# Designing a minibinder against a Xylariales Ecp2 domain protein

The target is an Ecp2 effector protein domain-containing protein from Xylariales.

Target sequence: MQPTTLFFAAFTALVAGTTNAAAIQQPRDGARIAQFRVWSASGCSELNQGYFKVEESDVGACNNLTAYVPSPGAKSAMLEQLNYPAAEGCSLDIFTDETCSDGRRALSSLRACEDAPVEEGGDSWGSWQVLCNKPGDV

Starting binder sequence: QHFFRGNFTPEQREFLERLVELAKSSGRVDPSSPEYQRAMRLVEQHAADFIEDYEQGEGLSPEERARDAAYNVFMLFLNNPDEAEELADEFVA

In silico complex, binder last:
């Protein structure tokens, strides 16, 4: 049983780009909030393109989907996981633009398929954002 | 079967191979189908992501990470969350 003790992620990961290094850039308190999946066809059935992990380090930032989903883009999306307690007080939204401004749709129901609006000239889901409000006082 | 050569340790490769073997032997997917072949290409293309899911994930137990990585691989083959969850549970049982 040989662990992956070789630094290879540090050296050879430079070859795999900075994505893997960025994914481990900061320790998290173990708080994976959610996961959603995208398809390049409507209906969350054909052309499964993979998933996005939502972690506490993502809170507040607008995240580009278009950059990570091959043409013709993300035509449908589905929330697959919510992880408690980290997800408490959090909402996950997807948007048709790349800057979390237009076409907002909540990903709030597990296994519910959310098709991108077709009438908007073949729009795709273009960005996502998680916002978490921990009410300090009530 | 050694299609995960190159950038992976033997242990990482064995993990990926175990997942693919369980998907194939599950009786839930036709290995001769175009859908299976597409899923295999995606597993190969994204293997590093599945390994990362398995090896990292602060605050998750090793079993939770293994189950999560397994679910995500099985979704590529099955495209069915209920079946992928069932098979992921079997993988870590």
């Amino acid at each position: 049983m040989q662990p992956t003790t070789l630094f290879f992620a540090a050296f050879t990961a430079l070859v795999a780009g900075t994505t893997n290094a960025a994914a481990i850039q900061q320790p998290r308190d173990g708080a994976r909030i959610a996961q959603f999946r995208v398809w390049s066809a409507s209906g969350c059935s054909e052309l499964n393109q993979g998933y996005f992990k939502v972690e506490e380090s993502d809170v507040g930032a607008c995240n580009n989907l278009t950059a990570y989903v091959p043409s013709p883009g993300a035509k449908s999306a589905m929330l697959e996981q919510l992880n408690y307690p980290a997800a408490e007080g959090c909402s996950l939204d997807i948007f048709t633009d790349e800057t979390c401004s237009d076409g907002r749709r909540a990903l709030s129901s597990l296994r519910a398929c959310e098709d991108a609006p077709v009438e908007e000239g073949g729009d795709s889901w273009g960005s996502w954002q998680v916002l978490c409000n921990k009410p300090g006082d009530v | 079967q050694h299609f995960f050569r190159g950038n992976f340790t033997p242990e990482q490769r064995e993990f990926l191979e175990r997942l693919v073997e369980l998907a194939k032997s599950s009786g839930r997917v036709d290995p001769s189908s175009p859908e299976y072949q597409r899923a295999m290409r995606l597993v190969e293309q994204h293997a590093a992501d599945f390994i990362e899911d398995y090896e990292q994930g602060e605050g998750l137990s090793p079993e939770e990470r293994a189950r999560d990585a397994a679910y995500n691989v099985f979704m590529l083959f099955l495209n069915n969350p209920d079946e992928a969850e069932e098979l992921a549970d079997e993988f870590v049982a």

All structures and outcomes here are computed by a structural model, and none has been verified by measurement.

Step 1. The binder's Asn72, in helix 3, hydrogen bonds to the target's Gln35 and Arg37 and lies against its Tyr51. Could you say whether N72D favours binding? Prediction: no, it is strongly unfavourable, and the starting design remains the incumbent, the best so far. In a shifted pose, Asp72 keeps the Gln35 and Tyr51 contacts and forms a salt bridge with target Lys53, but loses the Arg37 bond and sits near target Glu80. The lost bond and repulsion between the two acids probably outweigh the new bridge.

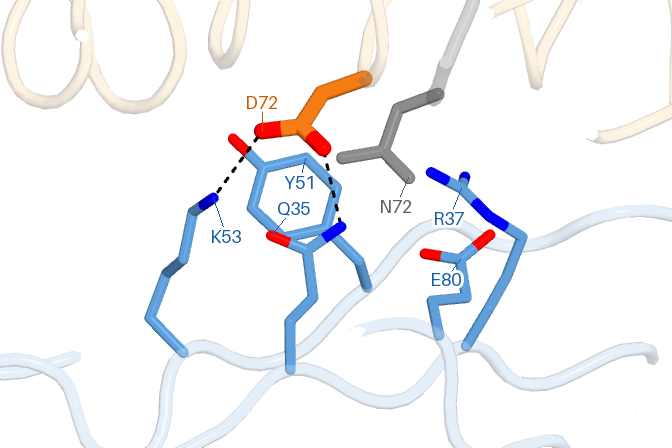
N72D beside target Gln35, Arg37, Tyr51, Lys53 and Glu80, with the old side chain gray, the new one orange and target residues blue. Dashes in these pictures mark polar contacts in a single prediction; the text goes by what most predictions agree on, which may be fewer bonds.

Step 2. Binder Gly57, in a loop, only grazes target Arg32. Does G57N enhance affinity, reduce it or leave it alone? Prediction: affinity-reducing. Asn57 also just grazes Arg32, and the pose moves, adding salt bridges from binder Glu52 to target Lys53 and from binder Asp53 to Arg32. These contacts do not explain the decline; the loop may need glycine's backbone freedom.

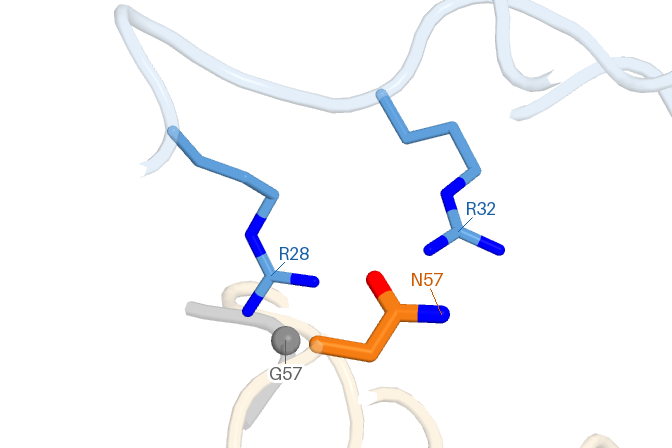
G57N near target Arg28 and Arg32, with the old binder laid onto the new pose.

Step 3. Binder Glu11, in helix 1, has no lasting contact with the target. Does the E11H variant lose affinity? Prediction: no, affinity is roughly preserved, and the change is not kept. His11 makes no lasting contact either, although the pose shifts and binder Arg38 gains a hydrogen bond to the backbone of target Leu47. The position seems to matter little to the interface.

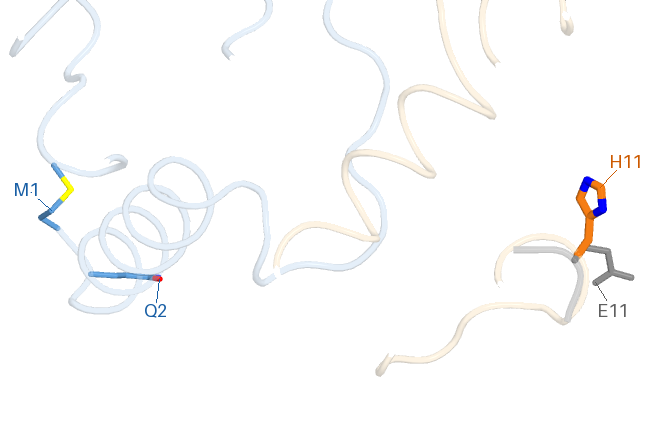
E11H with target Met1 and Gln2.

Step 4. Binder Ile51, in helix 2, makes no stable contact with the target. Is I51M a favourable change for binding? Prediction: yes, favourable, and the variant becomes the incumbent, so Met51 is carried forward. The pose shifts, but methionine makes no stable target contact either, leaving the gain unexplained by contacts. Its flexible, unbranched side chain may let helix 2 settle differently within the binder.

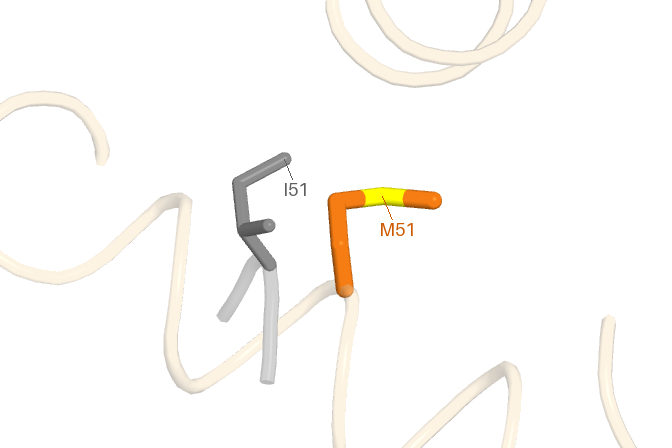
I51M, with no target residue close enough to be drawn.

Step 5. In the incumbent, binder Asp53 of helix 2 hydrogen bonds to target Tyr51 and rests against target Lys53. How would you categorise D53Q? Prediction: strongly affinity-reducing. Gln53 keeps the Tyr51 bond but leans on target Arg32 instead of Lys53, which pairs with binder Glu52 as the pose moves. A short, negatively charged side chain probably suits this basic patch better than a longer, neutral one.

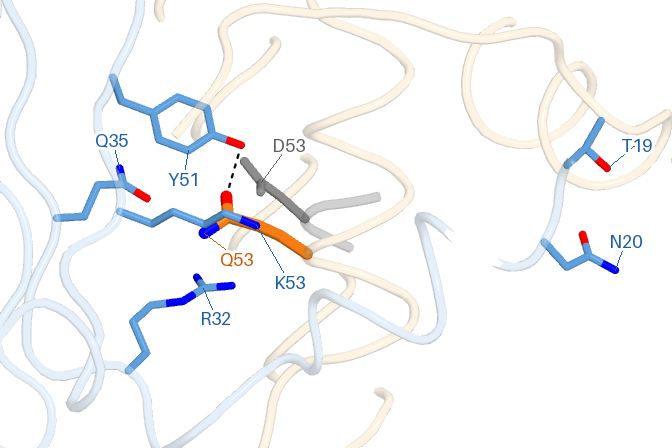
D53Q among target Thr19, Asn20, Arg32, Gln35, Tyr51 and Lys53.

Step 6. Binder Tyr71, in helix 3, both packs against target Glu80 and hydrogen bonds to it. Does Y71H cost affinity? Prediction: yes, a great deal is lost. The binder shifts, and His71 holds no steady contact with the target. Histidine can donate a hydrogen bond, but it probably lacks the reach of tyrosine's ring and hydroxyl.

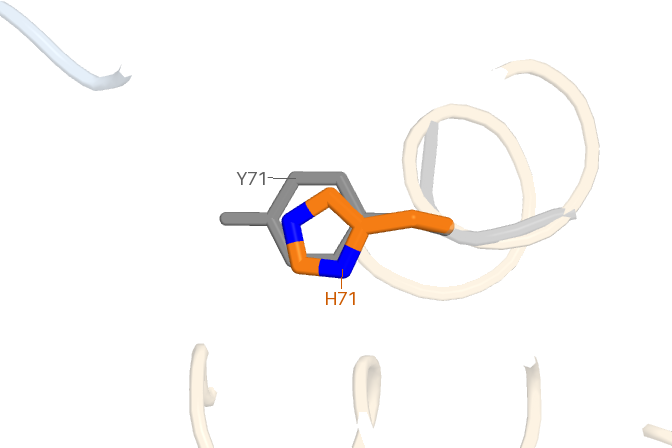
Y71H, with the old binder laid onto the new pose and no target residue near enough to be drawn.

Step 7. Binder Leu76, in helix 3, sits against target Asn48. Would L76K be favourable for binding? Prediction: no, highly unfavourable. Lys76 finds no stable partner, and in the altered pose binder Arg38 loses both its packing on target Leu47 and its bond to the Asn48 backbone. Leucine's nonpolar bulk likely helps seat this target loop in a way a flexible, charged chain cannot.

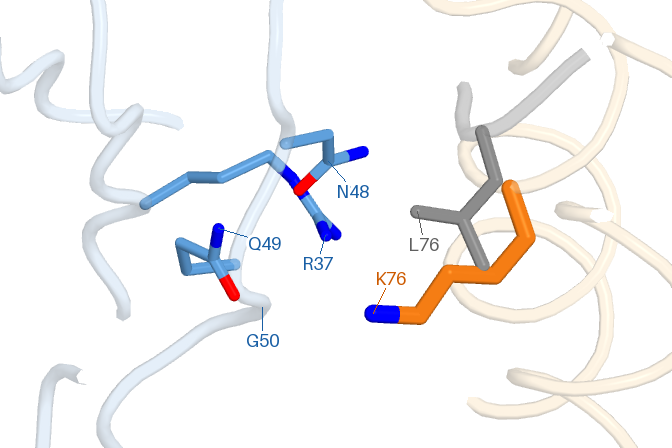
L76K with target Arg37, Asn48, Gln49 and Gly50.

Step 8. Binder Asp53 is bonded to target Tyr51 and packed against target Lys53. Is D53F affinity-enhancing, affinity-reducing or neutral? Prediction: affinity-reducing, by a wide margin. The model cannot place this variant on the target with confidence, so there are no new contacts to interpret. Phenylalanine adds bulk while removing both the charge and the hydrogen-bonding group, any of which could matter.

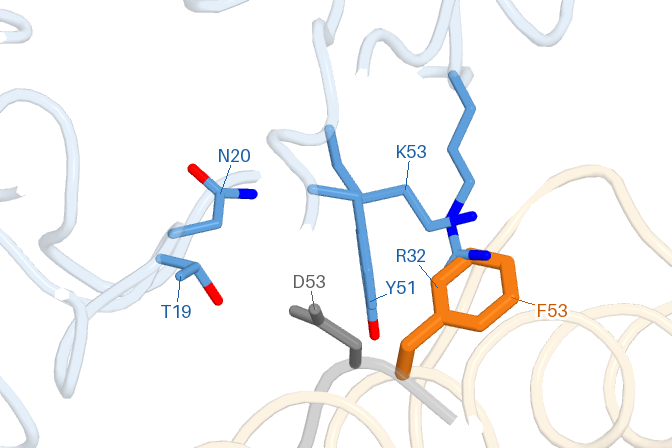
D53F laid onto the earlier design's pose, with target Thr19, Asn20, Arg32, Tyr51 and Lys53.

Step 9. D53P replaces the same aspartate, the partner of target Tyr51 and Lys53, with proline. Does the variant lose affinity? Prediction: yes, affinity is lost, though less than with glutamine or phenylalanine. Pro53 only brushes target Arg32 and Tyr51, and as the pose shifts binder Asp68 loses its salt bridge to Arg32 and its bond to target Gln81. Meanwhile, the backbone of binder Asp49 bonds to Tyr51, and binder Glu52 packs and pairs with Lys53. Proline's compactness may allow these neighbours to compensate in part.

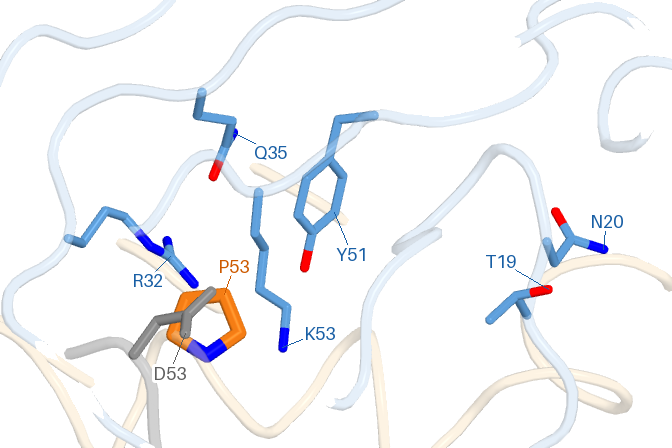
D53P among target Thr19, Asn20, Arg32, Gln35, Tyr51 and Lys53.

Step 10. Binder Met75, in helix 3, lies along target Arg37, and its backbone hydrogen bonds to target Asn48. Could you say whether M75N helps binding? Prediction: no, it is very unfavourable. In a shifted pose, Asn75 retains both contacts and adds a hydrogen bond to target Glu80, so the contacts alone do not account for the result. Methionine's long nonpolar chain may cover Arg37 better, while asparagine must shed water to enter the interface.

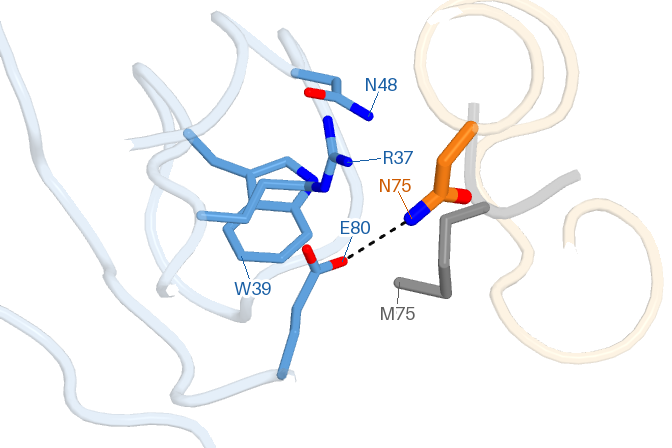
M75N with target Arg37, Trp39, Asn48 and Glu80.

Step 11. Binder Phe50, in helix 2, packs against target Tyr51. Which way, if any, does F50W move affinity? Prediction: it reduces affinity sharply. Trp50 still packs there and also hydrogen bonds to Tyr51, but the binder moves and its Leu76 comes away from target Asn48. The larger ring probably disturbs the fit elsewhere by more than the extra bond is worth.

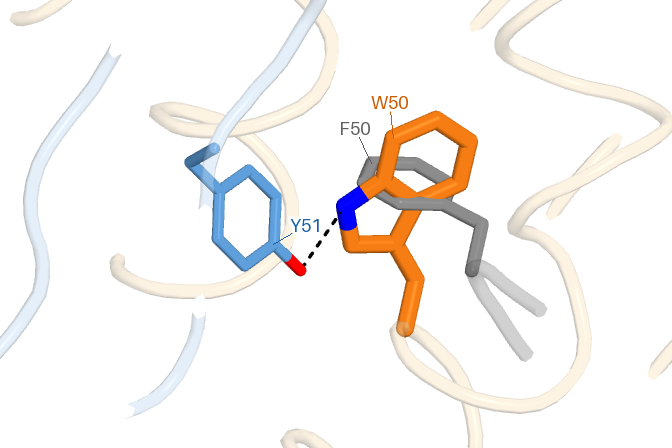
F50W beside target Tyr51.

Step 12. D53Y puts tyrosine where the binder's aspartate meets target Tyr51 and Lys53. Is affinity lost? Prediction: yes, heavily. The new tyrosine packs on target Arg32 alone. The shifted binder gains salt bridges from its Asp49 and Glu52 to target Lys53, but its Arg38 and Leu76 both lose their hold on target Asn48. A hydroxyl apparently cannot make a bulky, neutral ring stand in for aspartate.

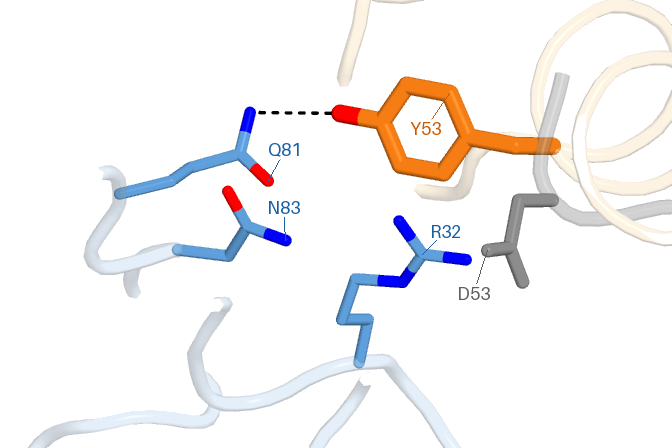
D53Y near target Arg32, Gln81 and Asn83, with the old binder laid onto the new pose.

Step 13. Binder Asn72 hydrogen bonds to target Gln35 and Arg37 while touching target Tyr51. Is N72V favourable for binding? Prediction: no, strongly unfavourable. The binder adopts a different pose, in which Val72 rests on target Phe8. Valine's side chain cannot hydrogen bond, and together with N72D this suggests that the site needs a neutral amide, able both to donate and to accept.

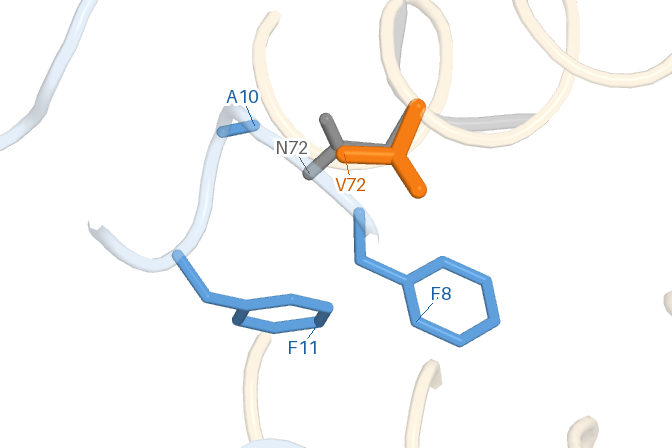
N72V near target Phe8, Ala10 and Phe11, with the old binder laid onto the new pose.

Step 14. Binder Tyr71 supplies packing and a hydrogen bond to target Glu80. How would you classify Y71K? Prediction: strongly affinity-reducing. No reliable pose emerges for the variant. Lysine could in principle pair with glutamate, but opposite charge seems a poor substitute for a rigid ring that holds a hydroxyl in position.

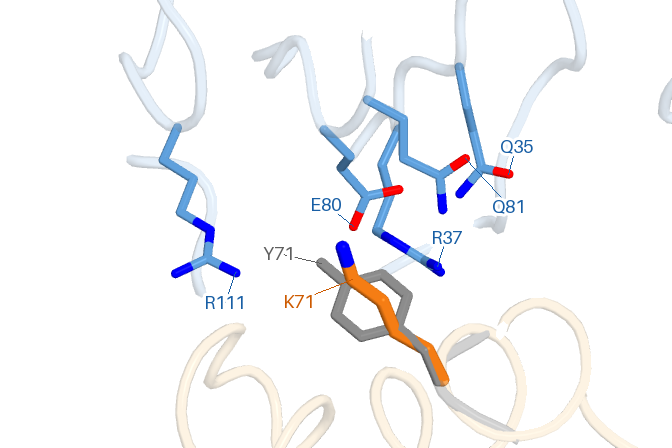
Y71K laid onto the earlier design's pose, with target Gln35, Arg37, Glu80, Gln81 and Arg111.

Step 15. Binder Leu42, in helix 2, makes only glancing contact with target Asn48 and Gln49. Does the L42F variant lose affinity? Prediction: no, it gains a great deal and becomes the incumbent, carrying Phe42 forward with Met51. Phe42 packs against target Gln49 and Gly50, and the pose adjusts so that binder Asp53 also packs on target Tyr51. Glycine leaves the target's backbone exposed, and a broad, flat ring probably covers that surface where leucine fell short.

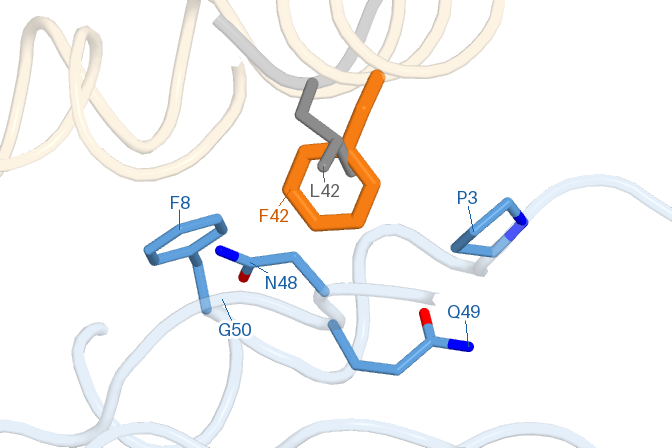
L42F with target Pro3, Phe8, Asn48, Gln49 and Gly50.

Step 16. In the new incumbent, binder Leu76 still rests on target Asn48. Would you call L76V a favourable change? Prediction: no, unfavourable. The pose shifts, and Val76 merely skims target Arg37 and Asn48. Valine is nonpolar but shorter, so, taken with L76K, the position appears to need leucine's reach as well as its hydrophobicity.

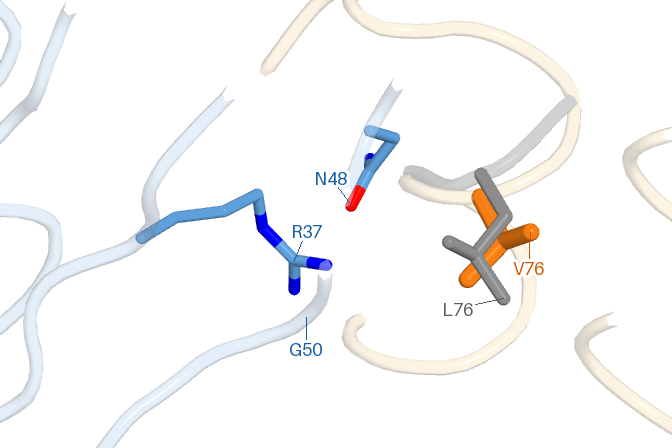
L76V with target Arg37, Asn48 and Gly50.

Step 17. Binder Arg38, in helix 2, lies against target Leu47 and hydrogen bonds to target Gln49 and the backbone of target Asn48. Does R38N raise affinity, lower it or neither? Prediction: it lowers affinity. Asn38 keeps no lasting contact, and with the shift in pose binder Asp68 loses its salt bridge to target Arg32. Asparagine is probably too short to reach the target's loop.

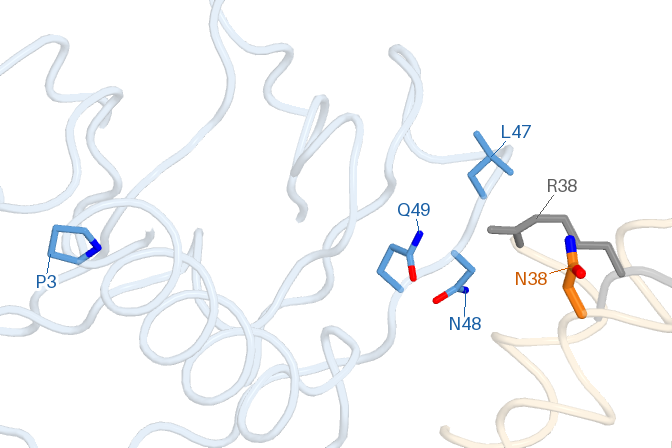
R38N with target Pro3, Leu47, Asn48 and Gln49.

Step 18. Y71H now comes with Phe42 in place, and binder Tyr71 still packs and hydrogen bonds with target Glu80. Does this variant lose affinity? Prediction: yes, and the loss is large. The pose holds this time, yet His71 hardly reaches Glu80, and binder Met75 stops packing on target Trp39. This points to a local cost of the shorter side chain.

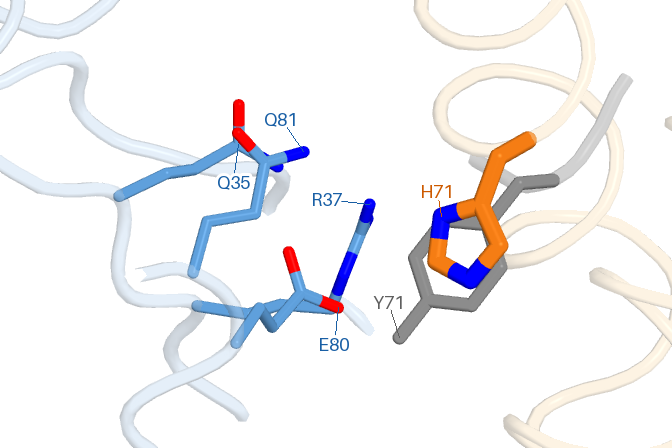
Y71H with target Gln35, Arg37, Glu80 and Gln81.

Step 19. In the incumbent, binder Asp53 packs on target Phe11, Tyr51 and Lys53 and forms salt bridges with target Arg32 and Lys53. It also hydrogen bonds to Tyr51 and, through its backbone, to Arg32. Is D53Y favourable in this setting? Prediction: no, very unfavourable. The pose moves, and the tyrosine keeps only the packing on Lys53. Losing a compact acid between two positive residues is the likely cause.

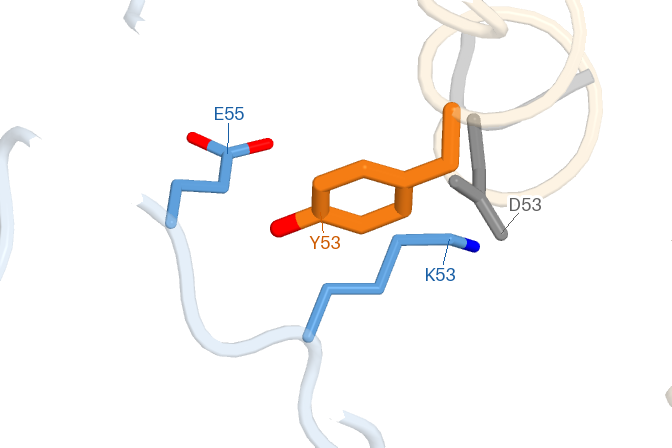
D53Y near target Lys53 and Glu55, with the old binder laid onto the new pose.

The best design overall is the incumbent from step 15, L42F+I51M. It is predicted to bind far better than the starting design, and its interface is modelled with confidence.

Final binder sequence: QHFFRGNFTPEQREFLERLVELAKSSGRVDPSSPEYQRAMRFVEQHAADFMEDYEQGEGLSPEERARDAAYNVFMLFLNNPDEAEELADEFVA

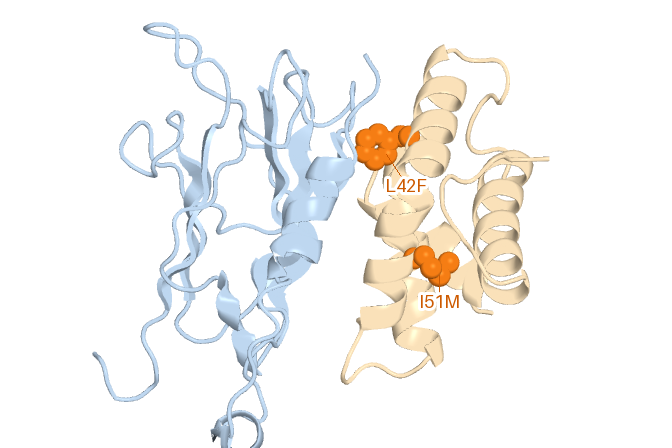
The final complex, with the target pale blue, the binder pale orange and the side chains that differ from the start as orange spheres.

For this target, the predictions favour an interface carried mainly by binder helices 2 and 3. Helix 2 does best with a long arginine at 38 reaching target Leu47, Asn48 and Gln49, phenylalanine at 42 over target Gln49 and Gly50, and phenylalanine at 50 against target Tyr51. Position 53 wants a short acid beside target Arg32 and Lys53. Methionine at 51 helps, apparently indirectly, and glycine is preferred to asparagine in the loop at 57.

In helix 3, the predictions favour tyrosine at 71 for target Glu80, a neutral amide at 72 for target Gln35 and Tyr51, methionine at 75 over target Arg37 and Trp39, and leucine at 76 against target Asn48. Other modelled contacts were never tested by substitution. Binder Asp68 engages target Arg32, Lys53 and Gln81; binder Asn79 bonds to target Trp39, Ser45 and Asn48; and binder Pro81, Asp82 and Glu85 gather around target Arg111.

The predictions argue against neutral or bulky residues at 53, tryptophan at 50, an acid or valine at 72, lysine at 71 or 76, and shorter side chains at 38, 71, 75 or 76. An added hydrogen bond or salt bridge repeatedly fails to offset other costs, while the largest predicted gain comes from turning a glancing contact into close packing.